# Shaping a minibinder to the sheet of S-adenosylmethionine decarboxylase

The S-adenosylmethionine decarboxylase proenzyme offers a broad face of β-strands, where aromatic and aliphatic side chains mingle with histidines and charged groups. A 78-residue minibinder covers this surface with its first two helices and the loop between them.

Target sequence: MHLIIDGYGGDVNKMWDQELVRNFLIDYPATLGMTRITDPKVLEYKGPKEDDAGVSGFVIIAESHISIHTFPLRNYVNIDIFSCKSFDNYLAIDDVKQLFSLSEVKTWLLDRGLEWTDSRQGLAATEHQRTFLEAEEPSLRSI

Starting binder: GEQEILFHLIGEAMEEIMIKIFGAQNPNGDYLDFELIDDEDFAEAMRFQYKMKEAAKRGELTEEEARRKAADFKRKYQ

A model of the two together, with the target as the first chain:
């Protein structure tokens, strides 16, 4: 399951807070039933464009990774939760909204947890999975 | 959808990129000590991920281009 979250209208002080981002990347994988493999790397990105300044964080988990980009000057965050396992994506969206006090989110979801056991079932399920993902994408974009 | 497939490809590439950066800079180091990655290389990889995702959102990225750009990035650390 791969969840991408664009978040807006949050607490700018939280978006600047490197320790908040680091602690989230340390602790949050377990809440989704994931196992953190590395210590996260978190730093302030200053960039050549000043409105791109923010916090960048990345952690490897046994299931894949989590990434965070914040853009406090645009009041915006971008978060990827990439996993070979299924997880509670609605819980993850709500927890991210609380973390940064976001007022609006836009999300994309690729749900790999519905994968099939053979090629004939896999073909039909791929079409169903694509239809399911398209239907979920609009609902996940709501605040 | 097409965007979600591209995000998946970018995500797979990001894990490989981070592992290659760490391996090139810490050939005998513990892979789990991710903080040893150089700040500038880490920042560049993170911006690559973000820019690729933005291009996918705008419909300006194909799967072939995503794979090629990821391969080009990884070659810097071989």
């Amino acid at each position: 399951m791969h969840l991408i979250i664009d978040g807006y209208g949050g607490d700018v002080n939280k978006m600047w807070d490197q320790e908040l981002v680091r602690n989230f990347l340390i602790d949050y994988p377990a809440t989704l039933g994931m196992t953190r493999i590395t210590d996260p790397k978190v730093l302030e990105y200053k960039g050549p464009k000043e409105d791109d300044a923010g916090v960048s964080g990345f952690v490897i988990i046994a299931e894949s990774h989590i990434s965070i980009h914040t853009f406090p000057l645009r009041n915006y965050v971008n978060i990827d939760i990439f996993s070979c396992k299924s997880f509670d994506n609605y819980l993850a969206i709500d927890d991210v909204k609380q973390l940064f006090s976001l007022s609006e989110v836009k999300t994309w979801l690729l749900d790999r947890g519905l994968e099939w056991t053979d090629s004939r079932q896999g073909l039909a399920a791929t079409e169903h999975q694509r239809t399911f993902l398209e239907a979920e994408e609009p609902s996940l974009r709501s605040i | 959808g097409e965007q979600e497939i591209l995000f998946h490809l970018i995500g797979e590439a990001m894990e490989e990129i981070m592992i290659k950066i760490f391996g090139a800079q810490n050939p005998n180091g513990d892979y789990l000590d991710f903080e040893l990655i150089d700040d500038e290389d880490f920042a560049e990889a993170m911006r690559f991920q973000y820019k690729m995702k933005e291009a996918a959102k705008r419909g300006e990225l194909t799967e072939e281009e995503a794979r090629r750009k990821a391969a080009d990035f990884k070659r810097k650390y071989q």

All structures and outcomes here are computed predictions, not laboratory measurements. Each design makes several changes to the best binder so far, the working design, and is compared with it, so no single change can take sole credit or blame.

## The loop and its flanking helices

The first design combines Glu12→Met, Phe34→Tyr and Ala43→Trp, and is expected to reduce affinity sharply. Originally, binder Glu12 rests on target Phe82, Ala43 on target Tyr45, and Phe34 among target Thr38, Lys41, Phe58 and Ile60. The variant cannot be placed reliably, so crowding by the larger rings is only a guess.

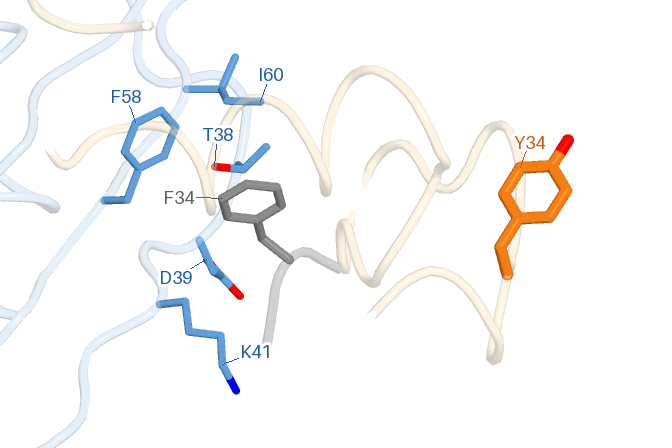
Phe34→Tyr overlaid on the earlier pose, with the old side chain gray, the new one orange, and target Thr38, Lys41, Phe58 and Ile60 blue. Dashes in these pictures mark polar contacts in a single prediction; the text goes by what most predictions agree on, which may be fewer bonds.

His8→Met, Glu35→Ile, Ile37→Trp and Phe42→Tyr are also expected to reduce affinity greatly. No dependable arrangement emerges. Isoleucine cannot keep binder Glu35's salt bridge to target Arg22, and an added hydroxyl may fit poorly where binder Phe42 lies against target Leu43, Gly57 and Phe58.

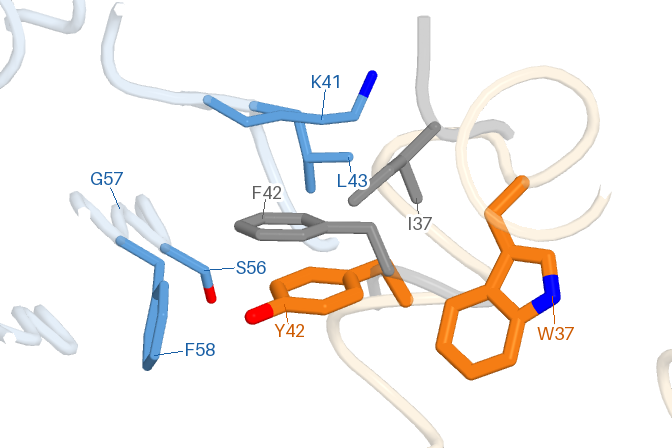
Phe42→Tyr and Ile37→Trp on the earlier pose, beside target Lys41, Leu43 and Phe58.

With Phe34→His, Phe42→Asp and Lys57→Glu, expected affinity again falls steeply. The binder's placement is uncertain, but both phenylalanines touching target Phe58 become polar, and an acid replaces the lysine that pairs with target Asp6. Either could be costly.

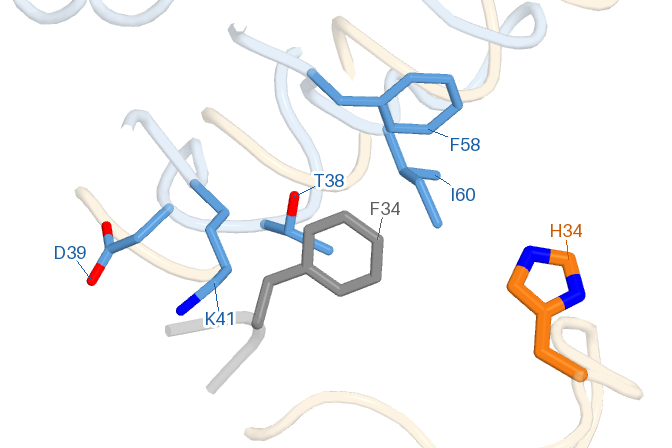
Phe34→His on the earlier pose, among target Thr38, Lys41, Phe58 and Ile60.

Next come Phe7→Thr, Met18→Phe, Leu32→Thr and Lys53→Arg, which are expected to reduce affinity. The binder shifts, and its Thr7 touches target His2 where the old ring covered target Ile4 and Trp108. Binder Arg53 keeps the salt bridge to target Asp80 but loses the hydrogen bond to Asn78. Binder Phe18 still meets target Phe58, while Thr32 trades contact with target Ile37 for a backbone hydrogen bond to target Asp39. Lost nonpolar contact may outweigh the gains.

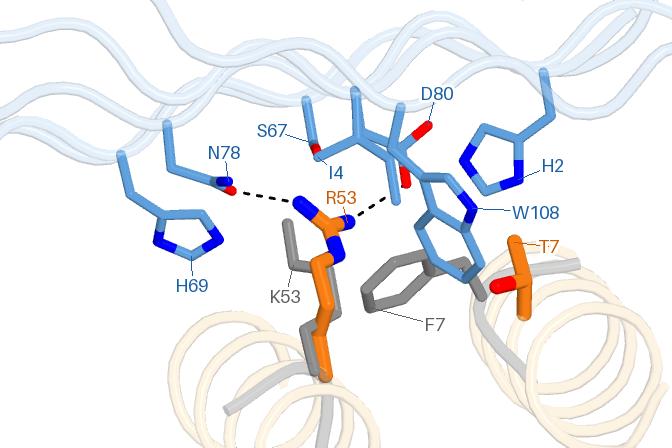
Lys53→Arg and Phe7→Thr with target His2, Ile4, Asn78, Asp80 and Trp108.

Glu15→Asp, Phe34→Leu and Arg68→Gln together are expected to enhance affinity, and this becomes the working design. The binder's shorter Asp15 keeps the hydrogen bond to target Ser64 and adds another to His65. Leu34 reaches the same target residues as phenylalanine, suggesting that a ring is unnecessary. Nearby, binder Ile19 and Leu32 settle against target Ile60, and binder Glu35 pairs with target Lys41. The binder's position 68 makes no lasting contact.

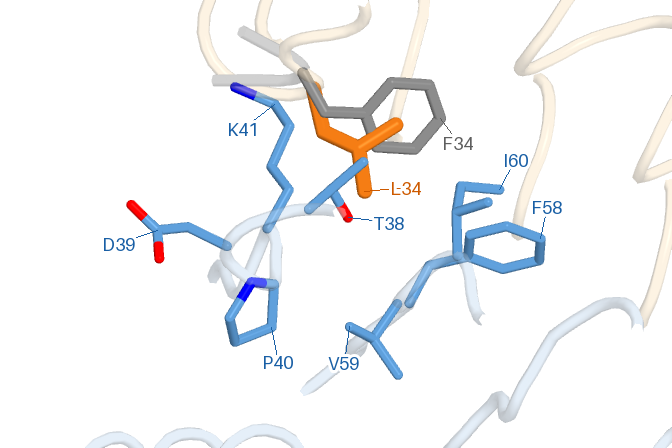
Phe34→Leu near target Thr38, Lys41, Phe58 and Ile60, with the old binder overlaid on the new pose.

A design with Gln25→Glu, Glu35→Asn and Ala70→Val is expected to leave affinity about the same and is not kept. Of these binder positions, only 35 steadily engages the target. As the binder shifts, it exchanges salt bridges to target Arg22 and Lys41 for a hydrogen bond to the Pro40 backbone, perhaps an even trade.

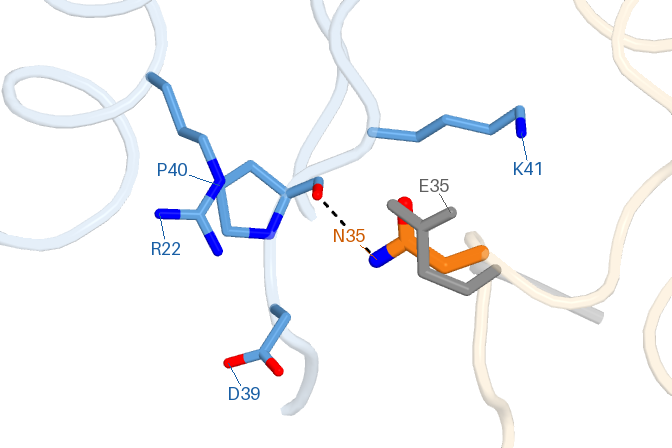
Glu35→Asn beside target Arg22, Pro40 and Lys41.

## The helices across the sheet

Glu4→Ile, Glu12→Ile, Leu34→Asn and Phe42→Val are expected to reduce affinity. In the repositioned binder, Ile4 adds contact with target Leu109 and Ile12 meets target Phe82. However, binder Asn34 and Val42 both lose hold of target Phe58, and Asn34 also leaves target Ile60. New hydrophobic contacts on the first helix apparently cannot compensate.

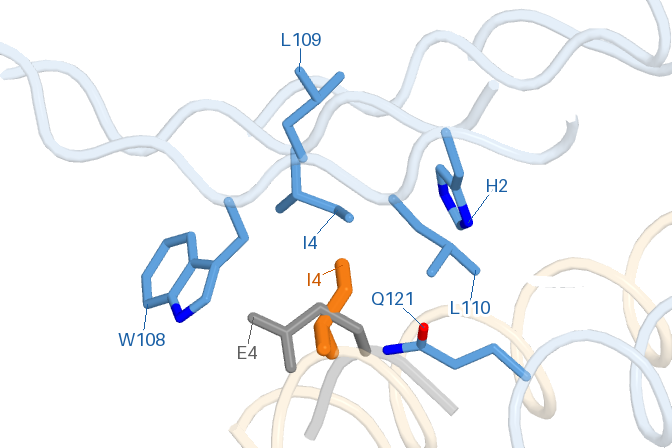
Glu4→Ile with target Trp108, Leu109 and Leu110.

Combining Met14→Phe, Lys57→Trp and Glu63→Asp is expected to reduce affinity substantially. Binder Trp57 still touches target Trp108 and reaches Leu133, but gives up lysine's salt bridge to target Asp6 and hydrogen bond to Tyr76. Those losses, along with a shift of the binder, may explain the result. Binder position 14 stays against target Phe58, and 63 remains outside the interface.

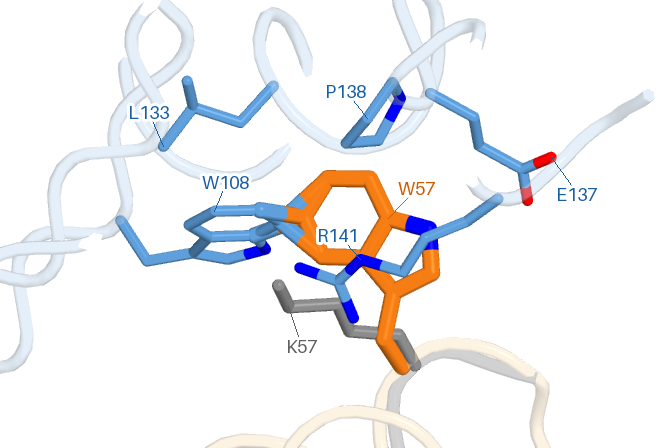
Lys57→Trp near target Trp108 and Leu133, with the old binder overlaid on the new pose.

The set His8→Asn, Lys20→Leu, Glu35→Asn and Lys53→Leu is expected to enhance affinity, and all four changes join the working design. Binder Asn8 retains histidine's hydrogen bond to target His2, adds another to the Asp111 backbone and leans on Arg112. Binder Asn35 again bonds to the backbone of target Pro40, while Leu20 has no regular partner. Binder Leu53 forfeits lysine's bonds to target Asn78 and Asp80. Since partly burying a charge costs favorable interactions with water, those bonds may be worth less than they appear.

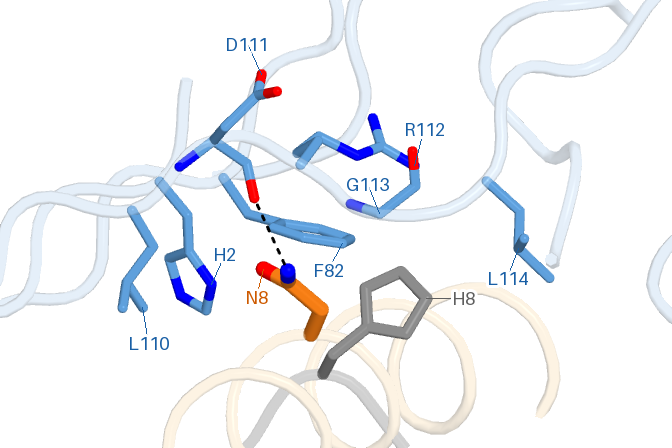
His8→Asn with target His2, Asp111 and Arg112.

## The loop and the second helix

Glu12→Tyr, Asn35→Phe, Asp39→Ile and Leu53→Asn are expected to reduce affinity severely. The new contacts cannot be determined with confidence. The changes do remove the binder side chains that bond to the backbone of target Pro40 (Asn35) and pair with target Lys41 (Asp39), which may loosen the loop.

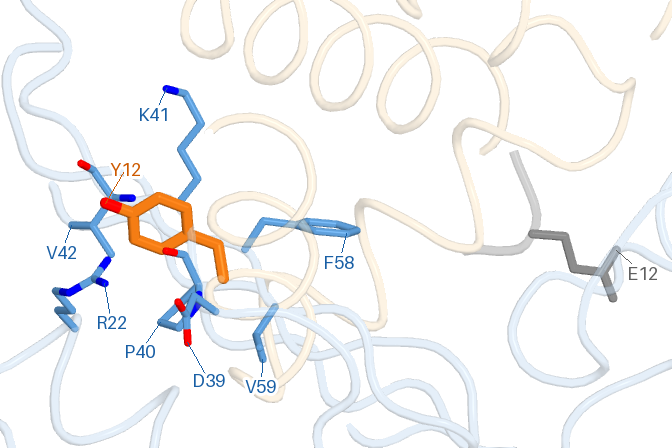
Glu12→Tyr on the earlier pose, in a view including target Arg22, Pro40, Lys41 and Phe58.

After Asp38→Ser, Lys51→Asp and Glu64→Lys, expected affinity is essentially unchanged, and the working design stays. Binder position 38 only grazes target Lys41 before and after, and the others make no persistent contact, which probably explains the tolerance.

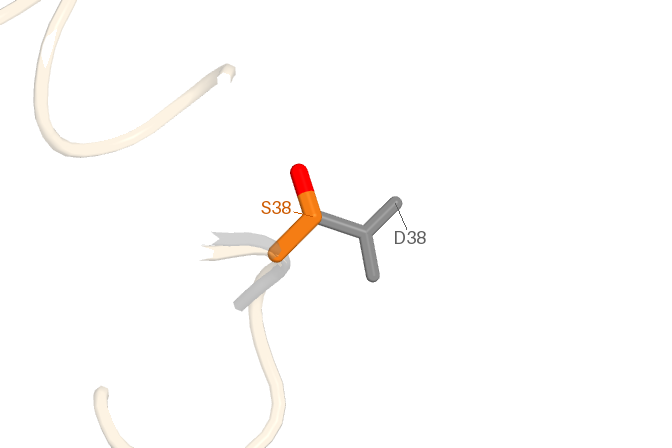
Asp38→Ser, with the old binder overlaid on the new pose and no target residue near enough to draw.

Leu34→Tyr, Asn35→Leu and Gln49→Phe are expected to reduce affinity by a wide margin. Binder Tyr34 gains hydrogen bonds to the target backbone, and Leu35 swaps the bond to target Pro40 for contacts with target Asp39 and Lys41. Meanwhile, binder Phe49 loses glutamine's hydrogen bonds to target Ser67 and His69 and sets a ring against Asp80. Covering polar groups without offering partners is a plausible cost.

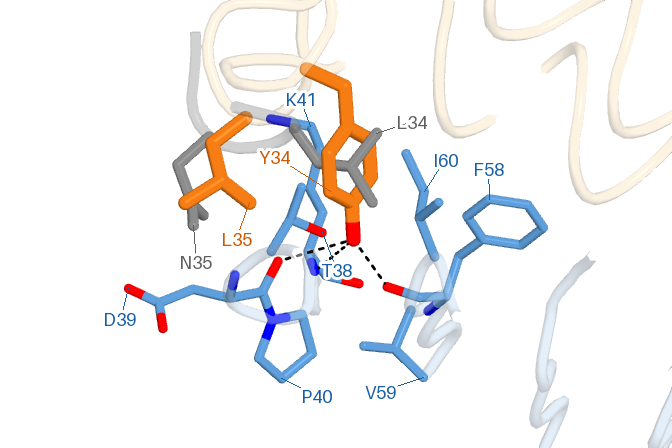
Leu34→Tyr and Asn35→Leu among target Asp39, Pro40, Lys41 and Phe58.

## Along the first helix

A design carrying Gln3→Trp, Gly11→Tyr and Asn35→Gln is expected to reduce affinity greatly. Binder Trp3 gains contact with target Trp108 and Leu110, and Gln35 bonds to target Asp39 instead of Pro40. Where glycine hardly reached the sheet, binder Tyr11 meets target His2, Ile4, His65, Asp80 and Phe82. Yet binder Asn8 loses its bond to target Asp111, suggesting that the bulk disturbs how the helix sits.

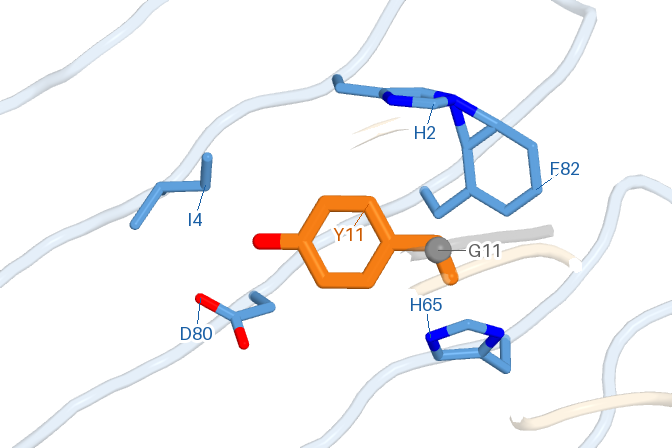
Gly11→Tyr with target His2, Ile4, His65, Asp80 and Phe82.

For Glu12→Arg, Asp39→Leu and Phe42→Thr, a large reduction in affinity is expected. There is no trustworthy placement to inspect, but leucine cannot preserve the salt bridge to target Lys41, and threonine probably cannot span target Leu43 and Phe58 as the ring does.

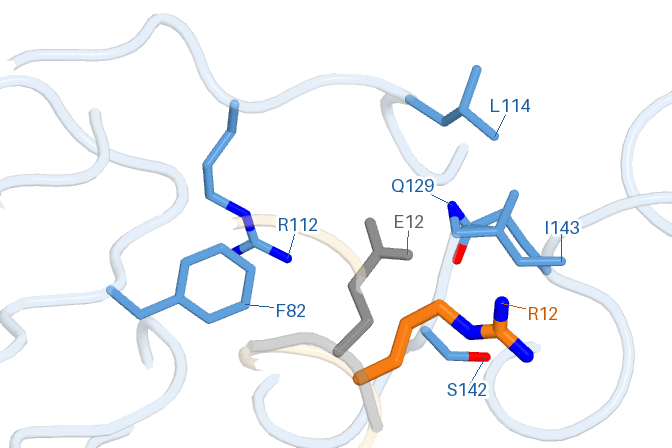
Glu12→Arg on the earlier pose, near target Phe82, Arg112 and Ile143.

Asn8→Tyr, Ile37→Trp and Arg47→Ile are expected to reduce affinity sharply. Binder Tyr8 touches target Phe82 but lacks the hydrogen bonds to His2 and Asp111. Binder Ile47 stays against target Tyr45 while losing both the hydrogen bond to it and the salt bridge to Asp52. Although binder Trp37 keeps its backbone bond to target Lys41, the binder moves, perhaps for want of those polar anchors.

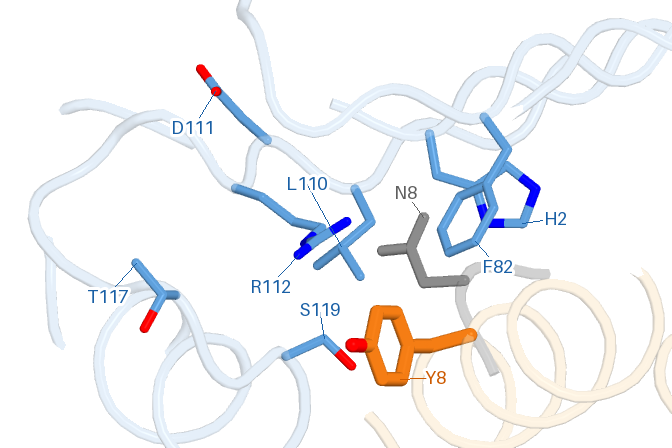
Asn8→Tyr with target His2, Phe82, Asp111 and Arg112.

With Phe7→Gln, Glu16→Arg, Leu32→Phe and Asn35→Leu, expected affinity drops steeply. Binder Gln7 no longer reaches target Trp108, Phe32 trades target Ile60 for target Ile37, and Leu35 touches target Lys41 instead of bonding to Pro40. Binder Arg16 merely brushes target Ile143, probably too little to offset these losses.

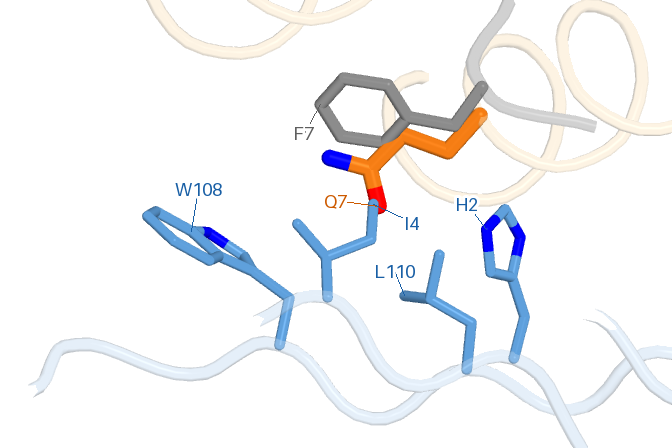
Phe7→Gln beside target Ile4, Trp108 and Leu110.

Gly11→Ile, Met14→Val and Asp15→Gln are expected to reduce affinity strongly. Binder Val14 still touches target Phe58, and Gln15 still bonds to target His65. Like tyrosine before it, binder Ile11 fills the space by target His2, His65, Asp80 and Phe82, and binder Asn8 again loses its bond to target Asp111. The repetition suggests that the helix needs this clearance.

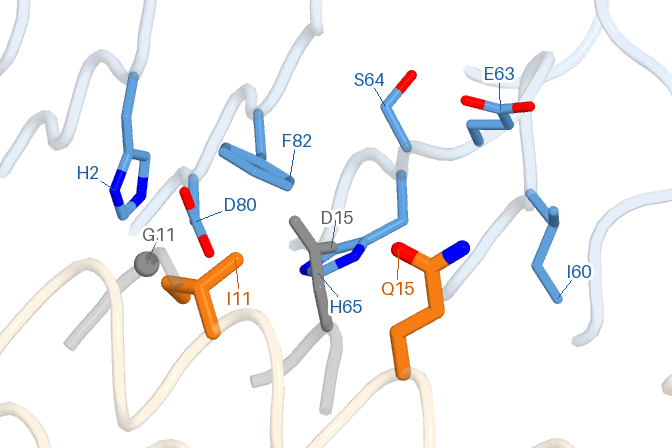
Asp15→Gln and Gly11→Ile with target Ser64, His65, Asp80 and Phe82.

## The whole interface

The best design overall carries His8→Asn, Glu15→Asp, Lys20→Leu, Phe34→Leu, Glu35→Asn, Lys53→Leu and Arg68→Gln. Together they are expected to enhance affinity greatly over the starting binder, and the predicted interface is confident.

Final binder: GEQEILFNLIGEAMDEIMILIFGAQNPNGDYLDLNLIDDEDFAEAMRFQYKMLEAAKRGELTEEEARQKAADFKRKYQ

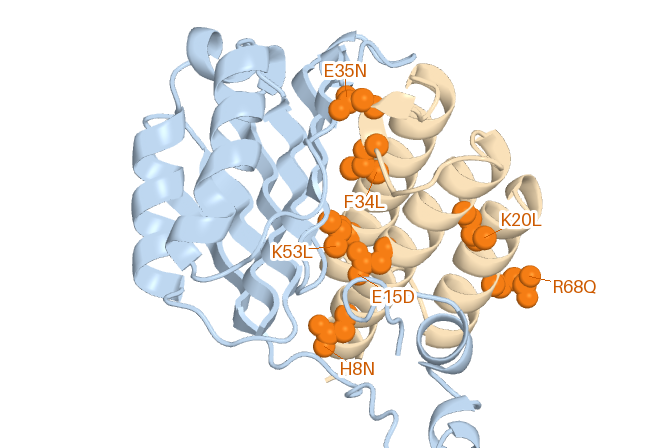
The final complex, with the target pale blue, the binder pale orange and side chains that differ from the start as orange spheres.

Bearing in mind that every change comes with others, the predictions favor nonpolar cover on two target patches. Binder Phe7 covers target Ile4, Trp108 and Leu110, while binder Met14, Met18, Leu32, Leu34, Phe42 and Met46 gather around target Phe58 and Ile60.

Around these patches, they favor well-matched polar groups. Short binder side chains suit target His2 and the Asp111 backbone (Asn8), target His65 (Asp15) and the backbone of target Pro40 (Asn35, though glutamate may serve equally well). On the second helix, binder Gln49 bonds to target Ser67 and His69, and binder Tyr50 lies among target rings while bonding to target Arg74. Binder Asp39, Arg47 and Lys57 complement the charges of target Lys41, Asp52 and Asp6, respectively.

The predictions disfavor designs that replace the binder's phenylalanines at 7 or 42, put polar groups at 34 or hydrophobic ones at 35, or remove those three charge pairs. They also favor leaving glycine at binder position 11, where bulky side chains add contacts but accompany much lower expected affinity.